# Mutations of a minibinder against a GntR-type protein

The starting design is a 68-residue minibinder that rests a strand and two helices against its target, an HTH gntR-type domain-containing protein from Bacillota. All structures and effects on binding described here are computed estimates, untested by experiment.

Target sequence: MELNNTIAKPLYKQLEDQLKEEIDTGKRKAGSRLPTENELSTTYNVSRVTVRKALAGLSELGYLDRKSGKGTFVAEKRIQRNISKGVTGFSEMCRTMGAVPGAKTIKIAIEDPTEKDMELMHITPDKKILVLERIRYADEKPVLLEINRFPESFSFLFGENLNDTSLYDVLQNHNIIFDHSDKTLDIVFASAQEAKILGISKGYPLLRIESTIYNTDCSLVQRCKQLCIGDKFKFTI

Starting design: RNRVTIYVDFRDPRLVEYLMRAIAFGLFFGPFDGGDYDFTIHNTSSPDDEDTDEKLERLRAFLERFQR

A model of the two together, with the target as the first chain:
């Protein structure tokens, strides 16, 4: 496909899209080496600066791996999916990626509320909280630590099998509706305990997601904290 | 509507790259995440510079892929 200066889209973006299509259709296989910057510049009749910008963009999107001294390669694992409403949890994400989801419950207990519980859930110190802690797995490898905090009225969860099952499906079966959430995201570094649980090094970067999840009437369903190993798989975006 | 607040220090480009990859992996698994997102980005670096604006715009463009 020939690049065209008369199209409103910048040349580097046109090159990105062309290479992306070649990778997506399998014309350039995972693990294969790309032509050099000079070769791409010649083939597509664009400057080396343009080529560099396109390749940097594809690398940031997870399409390419740069191997020092050896060149630039098509990334080994990529996920192509249409993002839509209705993606409902970890298990569906894993199946879409072609990975086997799993879960192991490490704690389910009734506890006194923390200050954050009282503030965010609007409860008094005499109320109780159900705390659920699970390790989530993709292909039998830990990928996140999930801590859910519910009102005590969710004690029906003690009677449920939460190993290798979807918590979302269990809650739906009890007519618990998730309508909206408030989330914060930041990068934190694994403590010694978190590293042991997740099978990673102390200080490894984790994506921390803290969520408060509400029903349609704005009543609280849960607080959730997730510590995710964010580079477990490369994503194509 | 789902409100998502992201805290990021743009002075460390490797953490920005990790953040973007981690968000793609993590935003689509949780107890409930199939809706529209309203994103807010807080740059925690100080002072800002010209590269900060470019990085912010790239993060915004990335996040637009998770909108309806």
């Amino acid at each position: 496909m020939e690049l065209n200066n008369t199209i409103a889209k910048p040349l580097y973006k046109q090159l990105e899209d062309q290479l992306k299509e070649e990778i997506d259709t399998g014309k350039r296989k995972a693990g294969s080496r790309l032509p050099t910057e000079n070769e791409l510049s010649t083939t597509y009749n664009v400057s080396r600066v343009t080529v560099r910008k396109a390749l940097a963009g594809l690398s940031e999107l997870g399409y390419l791996d740069r191997k020092s001294g050896k060149g630039t390669f098509v990334a080994e694992k990529r996920i192509q999916r249409n993002i839509s409403k209705g993606v409902t949890g970890f298990s569906e994400m894993c199946r879409t990626m072609g990975a086997v989801p799993g879960a192991k419950t490490i704690k389910i207990a009734i506890e006194d509320p923390t200050e954050k519980d009282m503030e965010l859930m609007h409860i008094t110190p005499d109320k109780k909280i159900l705390v659920l802690e699970r390790i989530r797995y993709a292909d039998e490898k830990p990928v996140l630590l999930e801590i859910n905090r519910f009102p005590e009225s969710f004690s029906f969860l003690f009677g449920e099998n939460l190993n290798d099952t979807s918590l979302y499906d269990v809650l739906q079966n009890h007519n618990i509706i998730f309508d909206h959430s408030d989330k914060t995201l930041d990068i934190v570094f694994a403590s010694a305990q978190e590293a042991k649980i997740l099978g990673i090094s102390k200080g490894y970067p984790l994506l921390r997601i803290e969520s408060t999840i509400y029903n349609t009437d704005c009543s609280l369903v849960q607080r959730c904290k997730q510590l995710c190993i964010g580079d477990k798989f490369k994503f194509t975006i | 509507r789902n409100r998502v607040t992201i805290y990021v220090d743009f002075r460390d480009p490797r953490l920005v790259e990790y953040l973007m990859r981690a968000i793609a992996f993590g935003l689509f698994f949780g107890p409930f995440d199939g809706g529209d997102y309203d994103f807010t980005i807080h740059n925690t670096s100080s002072p800002d510079d010209e590269d900060t604006d470019e990085k912010l715009e790239r993060l915004r463009a990335f996040l637009e892929r998770f909108q309806r």

Binder R3, T5 and Y7 pair with a target strand through backbone hydrogen bonds to S181, K183 and L185. Along binder helix 1, L15, Y18, L19, A22, I23, F25 and F29 meet a largely nonpolar surface, and Y18 also hydrogen bonds to the backbone of target P205 and G230. In helix 2, F62 lies against target I237 and R58 forms a salt bridge with target E60.

Each trial is compared with the reference, the best design up to that point. Mutated positions always belong to the binder.

## The amino terminus, helix 1 and the following loop

Trial 1 combines R1->H, R3->S and A22->K. R1 grazes target H180 and S181, R3 forms a salt bridge with target D182, and A22 sits against target L207 and G230. Predicted binding is weaker. S3 keeps the strand pairing but offers D182 only a hydrogen bond. K22 gains a salt bridge with target D231, while binder Y18 loses contacts, including its hydrogen bond to G230. The long lysine may crowd its neighbor.

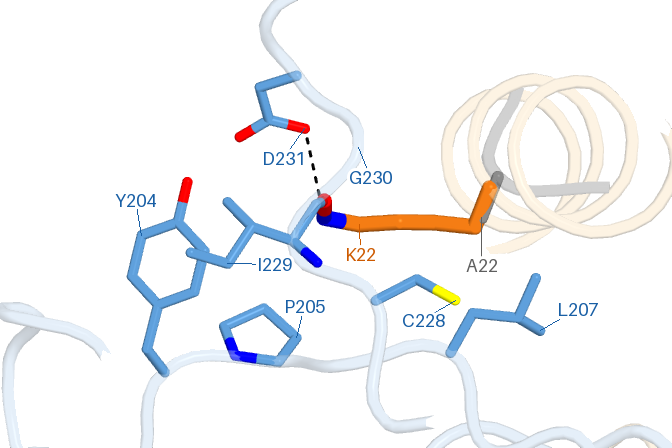
A22->K near target L207, I229, G230 and D231, with the old side chain gray, the new one orange and target residues blue. The close-ups each come from a single predicted structure, whose polar contacts are dashed; the description keeps to bonds found in a majority of the models.

Trial 2 makes R1->G and R68->Q at the chain ends, where the arginines only brush the target, at H180 and S181 and at K85 respectively. The pair is predicted to be neutral. The binder moves, G1 forms a backbone hydrogen bond with target S181, and Q68 makes no lasting contact. Neither arginine seems to contribute much.

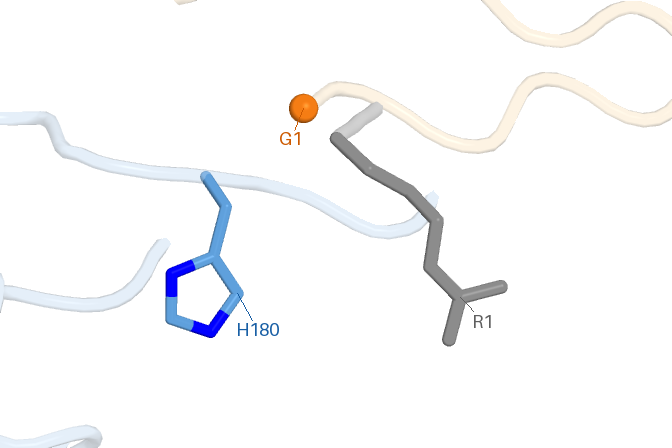
R1->G beside target H180.

Trial 3 introduces L19->M, P31->L and G35->P. L19 touches target I187, P31 touches target F178, and G35 has no regular partner. This design outperforms the reference in silico and replaces it. In an altered pose, M19 spans target D186, I187 and L207, L31 settles against target L144, I209 and Q226, and P35 skims target G86. Fuller nonpolar packing at 19 and 31 is a plausible cause, though no single mutation can be credited.

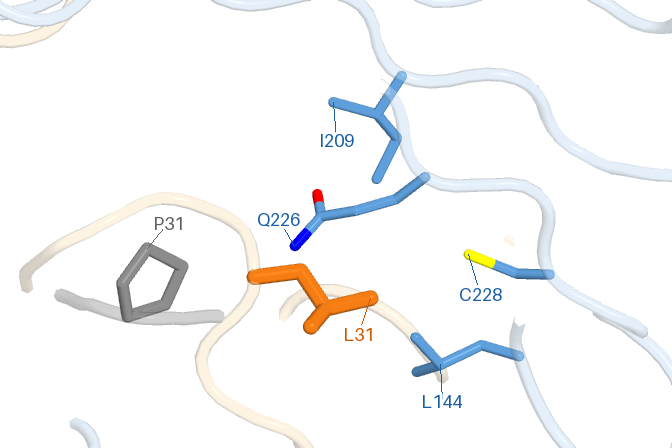
P31->L with target L144, I209, Q226 and C228, the old binder laid onto the new pose.

## The nonpolar face of helix 1 and the strand

Trial 4 pairs I23->V with F28->L, both in helix 1. I23 contacts target L185, and F28 contacts target M93, M97 and F235. The result is a predicted loss. V23 only just reaches target L185 and L207, while L28 gives up M97 and adds target I79 and I83. The shorter valine probably leaves the packing looser.

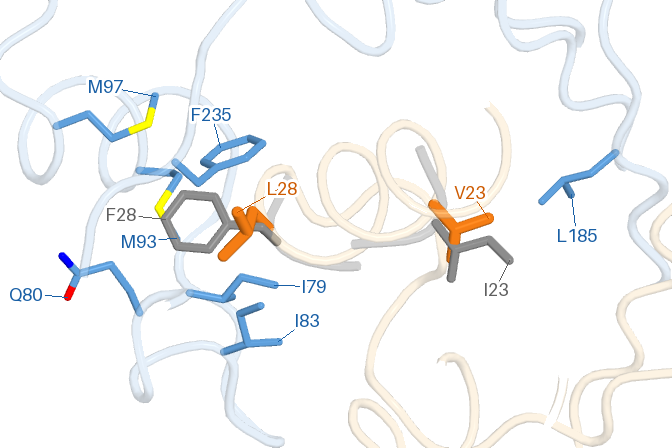
F28->L and I23->V among target I79, I83, M93, M97, L185 and F235.

Trial 5 tests L15->M, F25->L and F29->V. L15 rests on target I187, F25 on a patch including target V143, L144 and C228, and F29 on target F90, M93, C94, M97 and F233. The variant is a poorer predicted binder. M15 keeps I187, but L25 loses V143, L144 and C228, and V29 retains only F90. Binder Y18 also loses its hold on target G230. The aliphatic replacements appear too small for the space the rings fill.

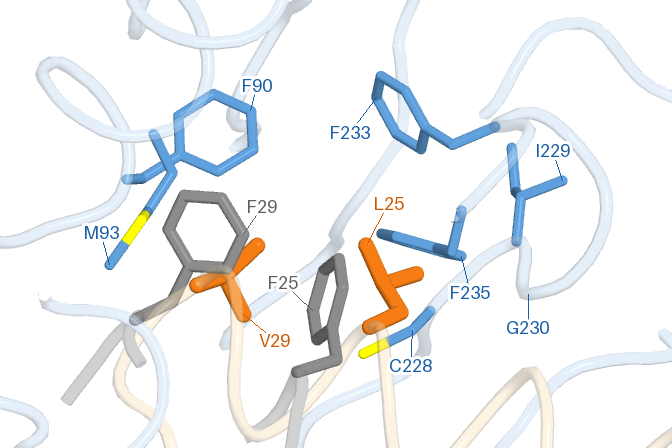
F25->L and F29->V near target F90, M93, C228, G230, F233 and F235.

Trial 6 joins R1->G to T5->R. R1 is only loosely in touch with the target, and T5 pairs with target K183 and L185 through its backbone. Predicted binding is essentially unchanged. R5 preserves the pairing and adds contact with target T184, as fits a position that works mainly through its main chain.

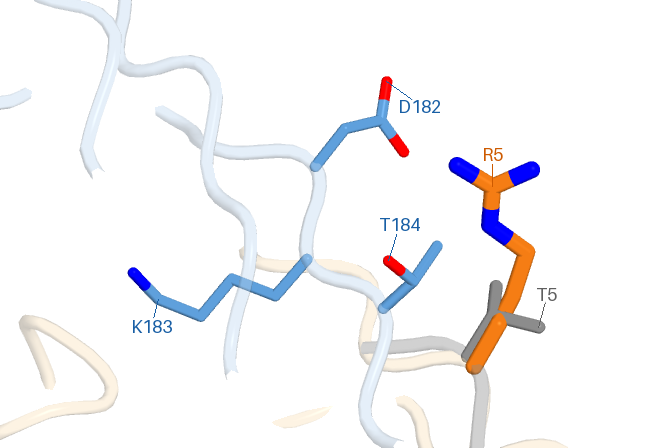
T5->R alongside target D182, K183 and T184.

In trial 7, the mutations are L15->T and M19->V. Both original residues touch target I187, and M19 also reaches target D186 and L207. Predicted binding is much weaker. Neither replacement maintains contact, and binder Y18 slips from target L206 and G230. Short, beta-branched side chains lack reach and favor helices less, and either property could unsettle this stretch.

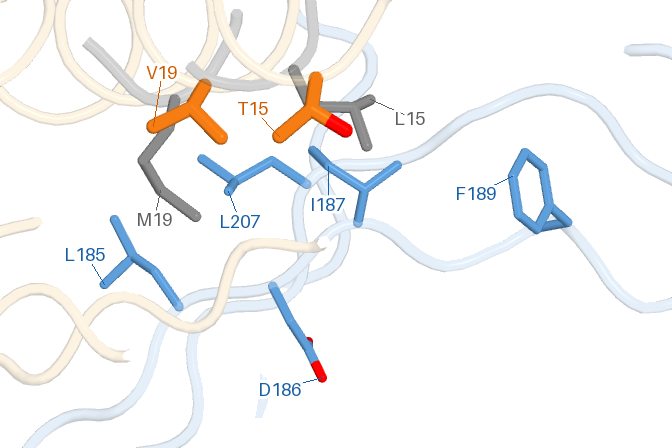
M19->V and L15->T facing target D186, I187, F189 and L207.

Trial 8 revisits I23->V, now with R65->I in helix 2. I23 leans on target L185 and R65 on target I237. The combination is predicted to be deleterious. V23 again makes only glancing contact, and I65 has no consistent partner. The shared loss with trial 4 casts suspicion on V23, without isolating it.

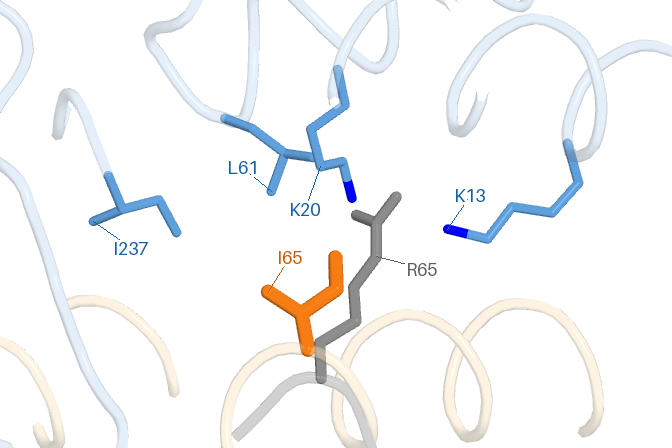
R65->I near target K13, K20, L61 and I237.

## Helix 2, the strand and the end of helix 1

Trial 9 changes three phenylalanines with F25->Y, F28->L and F62->L. F25 occupies the patch around target V143 and C228, F28 meets target M93, M97 and F235, and F62 meets target I237. The design underperforms in silico. The binder repositions, leaving Y25 against target K234, L28 against target L185, and L62 detached. A hydroxyl may be hard to accommodate in the nonpolar site of F25, although the rearrangement obscures individual effects.

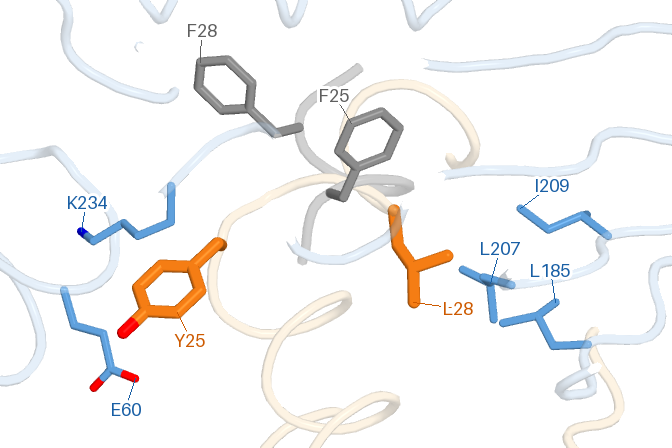
F25->Y and F28->L with target L185, L207, I209 and K234, the old binder laid onto the new pose.

Trial 10 comprises R3->N, R21->I and F62->V. R3 forms its salt bridge with target D182, R21 in helix 1 lightly contacts target G230, D231 and F235, and F62 covers target I237. A large predicted loss follows. N3 hydrogen bonds to D182, I21 touches D231, and V62 still reaches I237, while binder D33 loses a salt bridge with target K183. Removing two positive charges near target aspartates may contribute, as may the smaller side chain at 62.

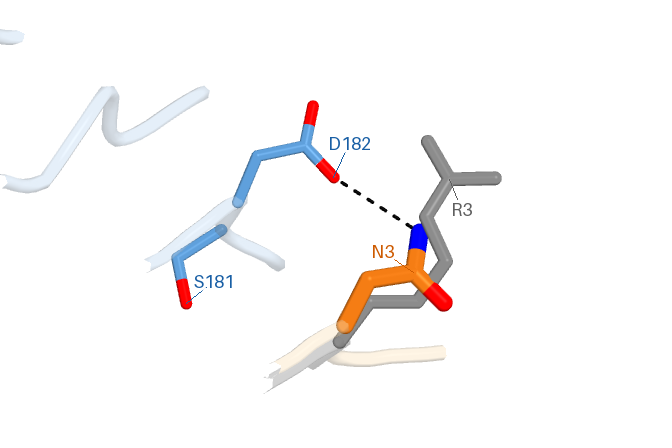
R3->N next to target S181 and D182.

Trial 11 makes I6->L in the strand, where I6 touches target L185, and L27->E at a helix 1 position without a stable target contact. Predicted binding is weaker. L6 still touches L185 and E27 gains a salt bridge with target R81, so the contacts do not explain the loss.

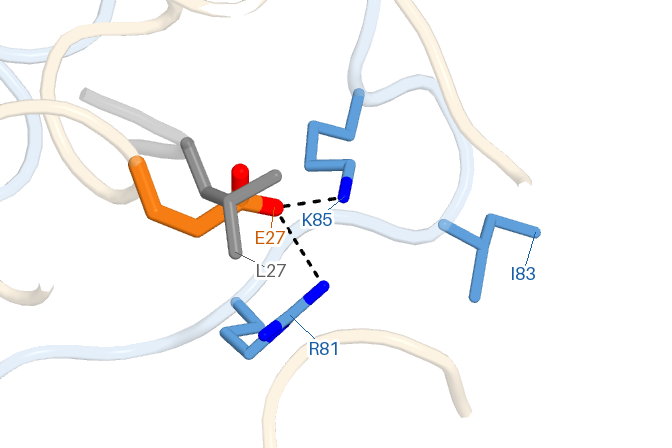
L27->E near target R81, I83 and K85.

Trial 12 brings together T5->A, L27->F and F28->L. T5 supplies backbone pairing, L27 is unengaged, and F28 lies against target M93, M97 and F235. The set is predicted to be neutral. A5 keeps the pairing, F27 reaches target I83, and L28 contacts target I79 and F235. Leucine at 28 can thus be tolerated, perhaps with compensation from F27.

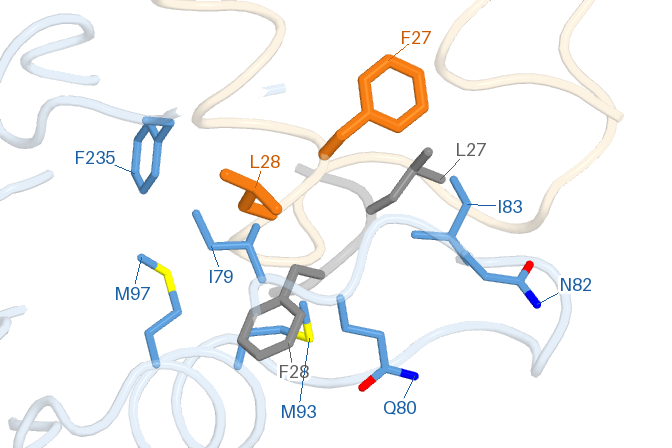
F28->L and L27->F among target I79, I83, M93, M97 and F235.

Trial 13 combines L27->Y with F32->L. L27 has no fixed partner, and loop residue F32 touches target L185 and I209. Predicted binding is stronger, and this design becomes the reference. Residue 27 now hydrogen bonds to target R81 through a backbone-mediated contact, and L32 retains L185. Binder R21 gains a hydrogen bond to the backbone of target D231, while binder I23 lets go of L185. The benefit may come from a broader resettling of the helix and loop.

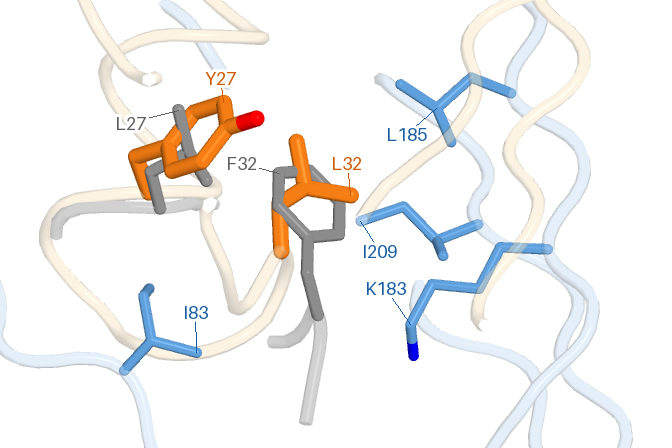
F32->L and L27->Y with target I83, K183, L185 and I209.

## The two helices and the loops

Trial 14 applies L15->A and F29->L. L15 contacts target I187 and F189, and F29 nestles among target F90, C94, M97, A138, F233 and F235. The variant is a far poorer predicted binder. The binder sits differently, A15 loses contact, and L29 keeps only F90. Binder Y18 again comes away from target L206 and G230. Helix 1 probably depends on nonpolar bulk at one or both ends.

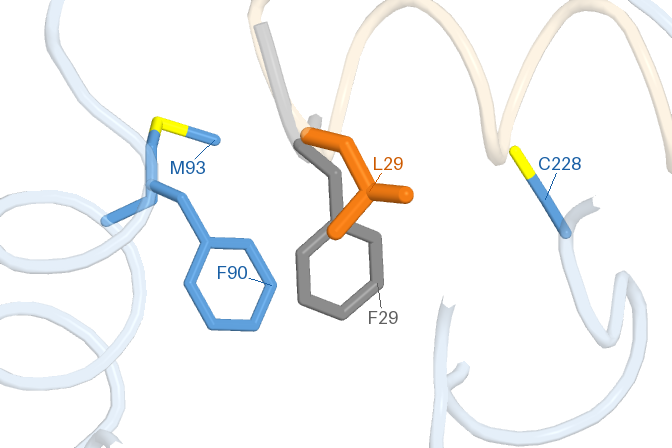
F29->L near target F90, M93 and C228, the old binder laid onto the new pose.

Trial 15 adds hydroxyl groups through V4->T, F62->Y and F66->Y. V4 touches target K183, and both helix 2 phenylalanines touch target I237. These mutations are together predicted to be deleterious. All three keep their partners, but binder R3 loses its salt bridge with target D182. Partly burying hydroxyls without new hydrogen bonds to the target could carry a cost.

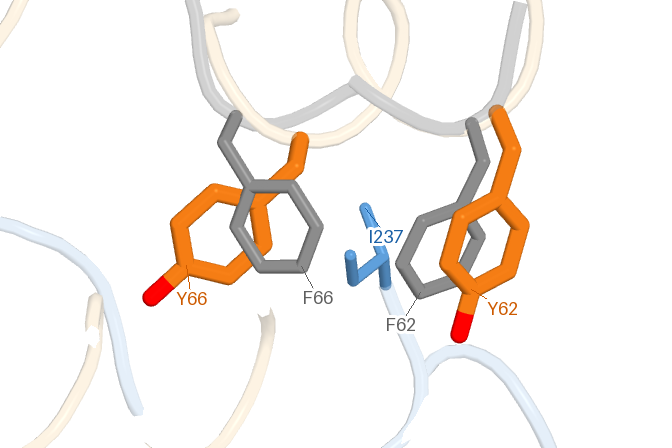
F66->Y and F62->Y around target I237.

Trial 16 alters two loop residues with D12->S and Y37->E. D12 makes no persistent target contact, and Y37 rests on target K183. The outcome is a predicted gain, and both mutations are carried forward. Neither new residue engages the target. However, binder Y18 adds a hydrogen bond to the backbone of target C228, binder F25 reaches target F233, and binder D33 regains its salt bridge with K183. The effect is presumably indirect.

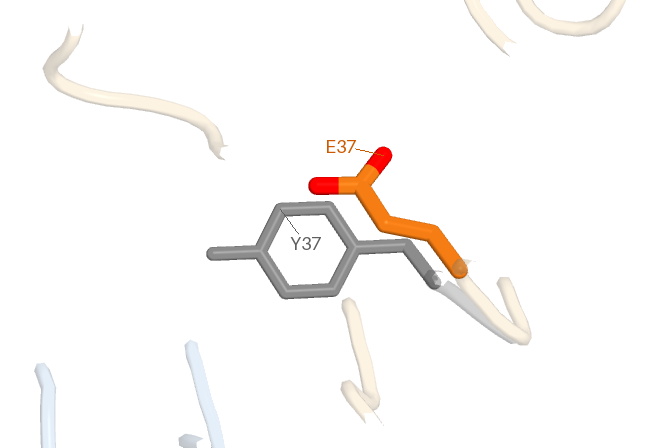
Y37->E, the old binder laid onto the new pose, with no target residue close enough to be drawn.

Trial 17 pairs A22->I with E54->N. A22 fits against target L207 and G230, and E54 in helix 2 forms a salt bridge with target K53. The design underperforms markedly in silico. N54 loses the bridge. I22 keeps its neighbors, but binder L15 leaves target I187 and binder Y18 loses the hydrogen bond to target C228. As with lysine, extra bulk at 22 may wedge the helix away from the target.

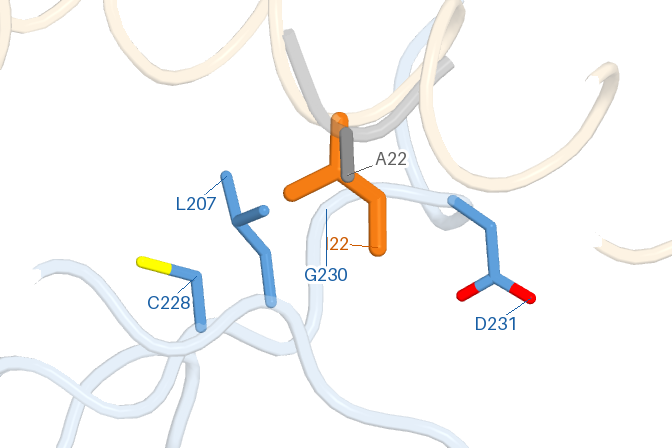
A22->I against target L207, C228, G230 and D231.

Trial 18 makes L31->P, restoring the starting residue, and F62->L. L31 contacts target L144 and I209 and has a backbone-mediated hydrogen bond with target K183. F62 contacts target L61 and I237. Predicted binding is much weaker. P31 lies by target H180 and S181 instead, and L62 scarcely reaches I237. Proline has neither leucine's reach nor a backbone NH, which may add to the cost of losing the ring at 62.

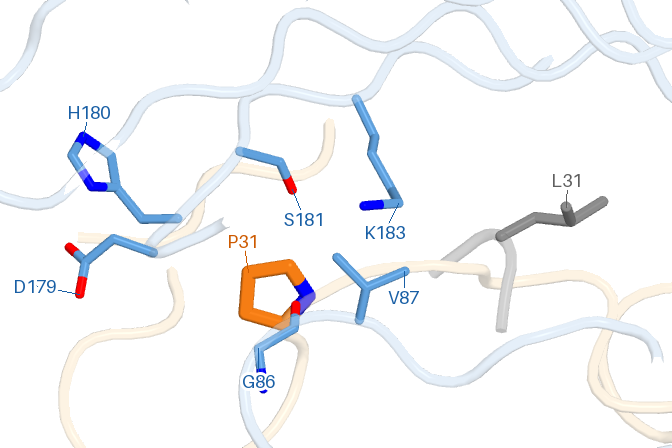
L31->P near target D179, H180, S181 and K183, the old binder laid onto the new pose.

## The final design and the target's preferences

The best design overall comes from trial 16 and carries D12->S, L19->M, L27->Y, P31->L, F32->L, G35->P and Y37->E. It is a far better predicted binder than the start, with a confidently modeled interface.

Final design: RNRVTIYVDFRSPRLVEYMMRAIAFGYFFGLLDGPDEDFTIHNTSSPDDEDTDEKLERLRAFLERFQR

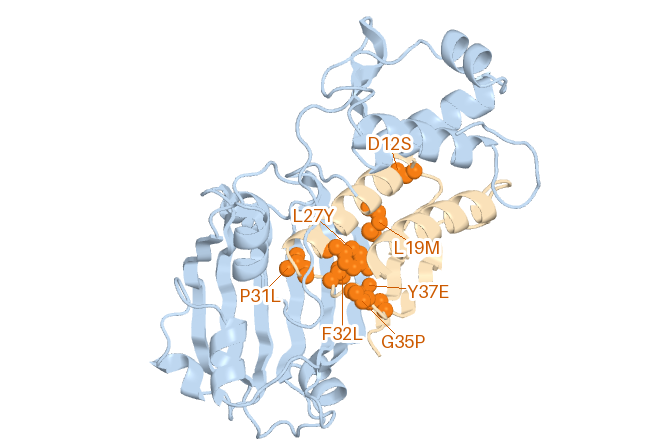
The whole final complex, with the target pale blue, the binder pale orange and side chains that differ from the start as orange spheres.

Because mutations come in groups, preferences at single positions are inferences. The predictions favor a binder strand paired with target S181 to L185, with latitude in the side chains at binder positions 1 and 5. Helix 1 carries much of the interface. It is best served by leucine at 15 and methionine at 19 over target I187, a small alanine at 22 against target L207 and G230, and phenylalanines at 25 and 29 in the nonpolar patch that includes target F90, V143 and F233. Binder Y18 is never mutated, but losses of its hydrogen bonds to the target backbone repeatedly accompany weaker predicted binding.

Beyond this core, the predictions favor tyrosine at 27, leucine at 31 against target L144 and I209, and phenylalanine at 62 over target I237. They also favor keeping binder R3 near target D182 and binder E54 near target K53. They disfavor shrinking the nonpolar anchors, enlarging position 22 and adding hydroxyls to the interface phenylalanines. A new salt bridge, as at 22 or 27, does not by itself ensure a predicted gain.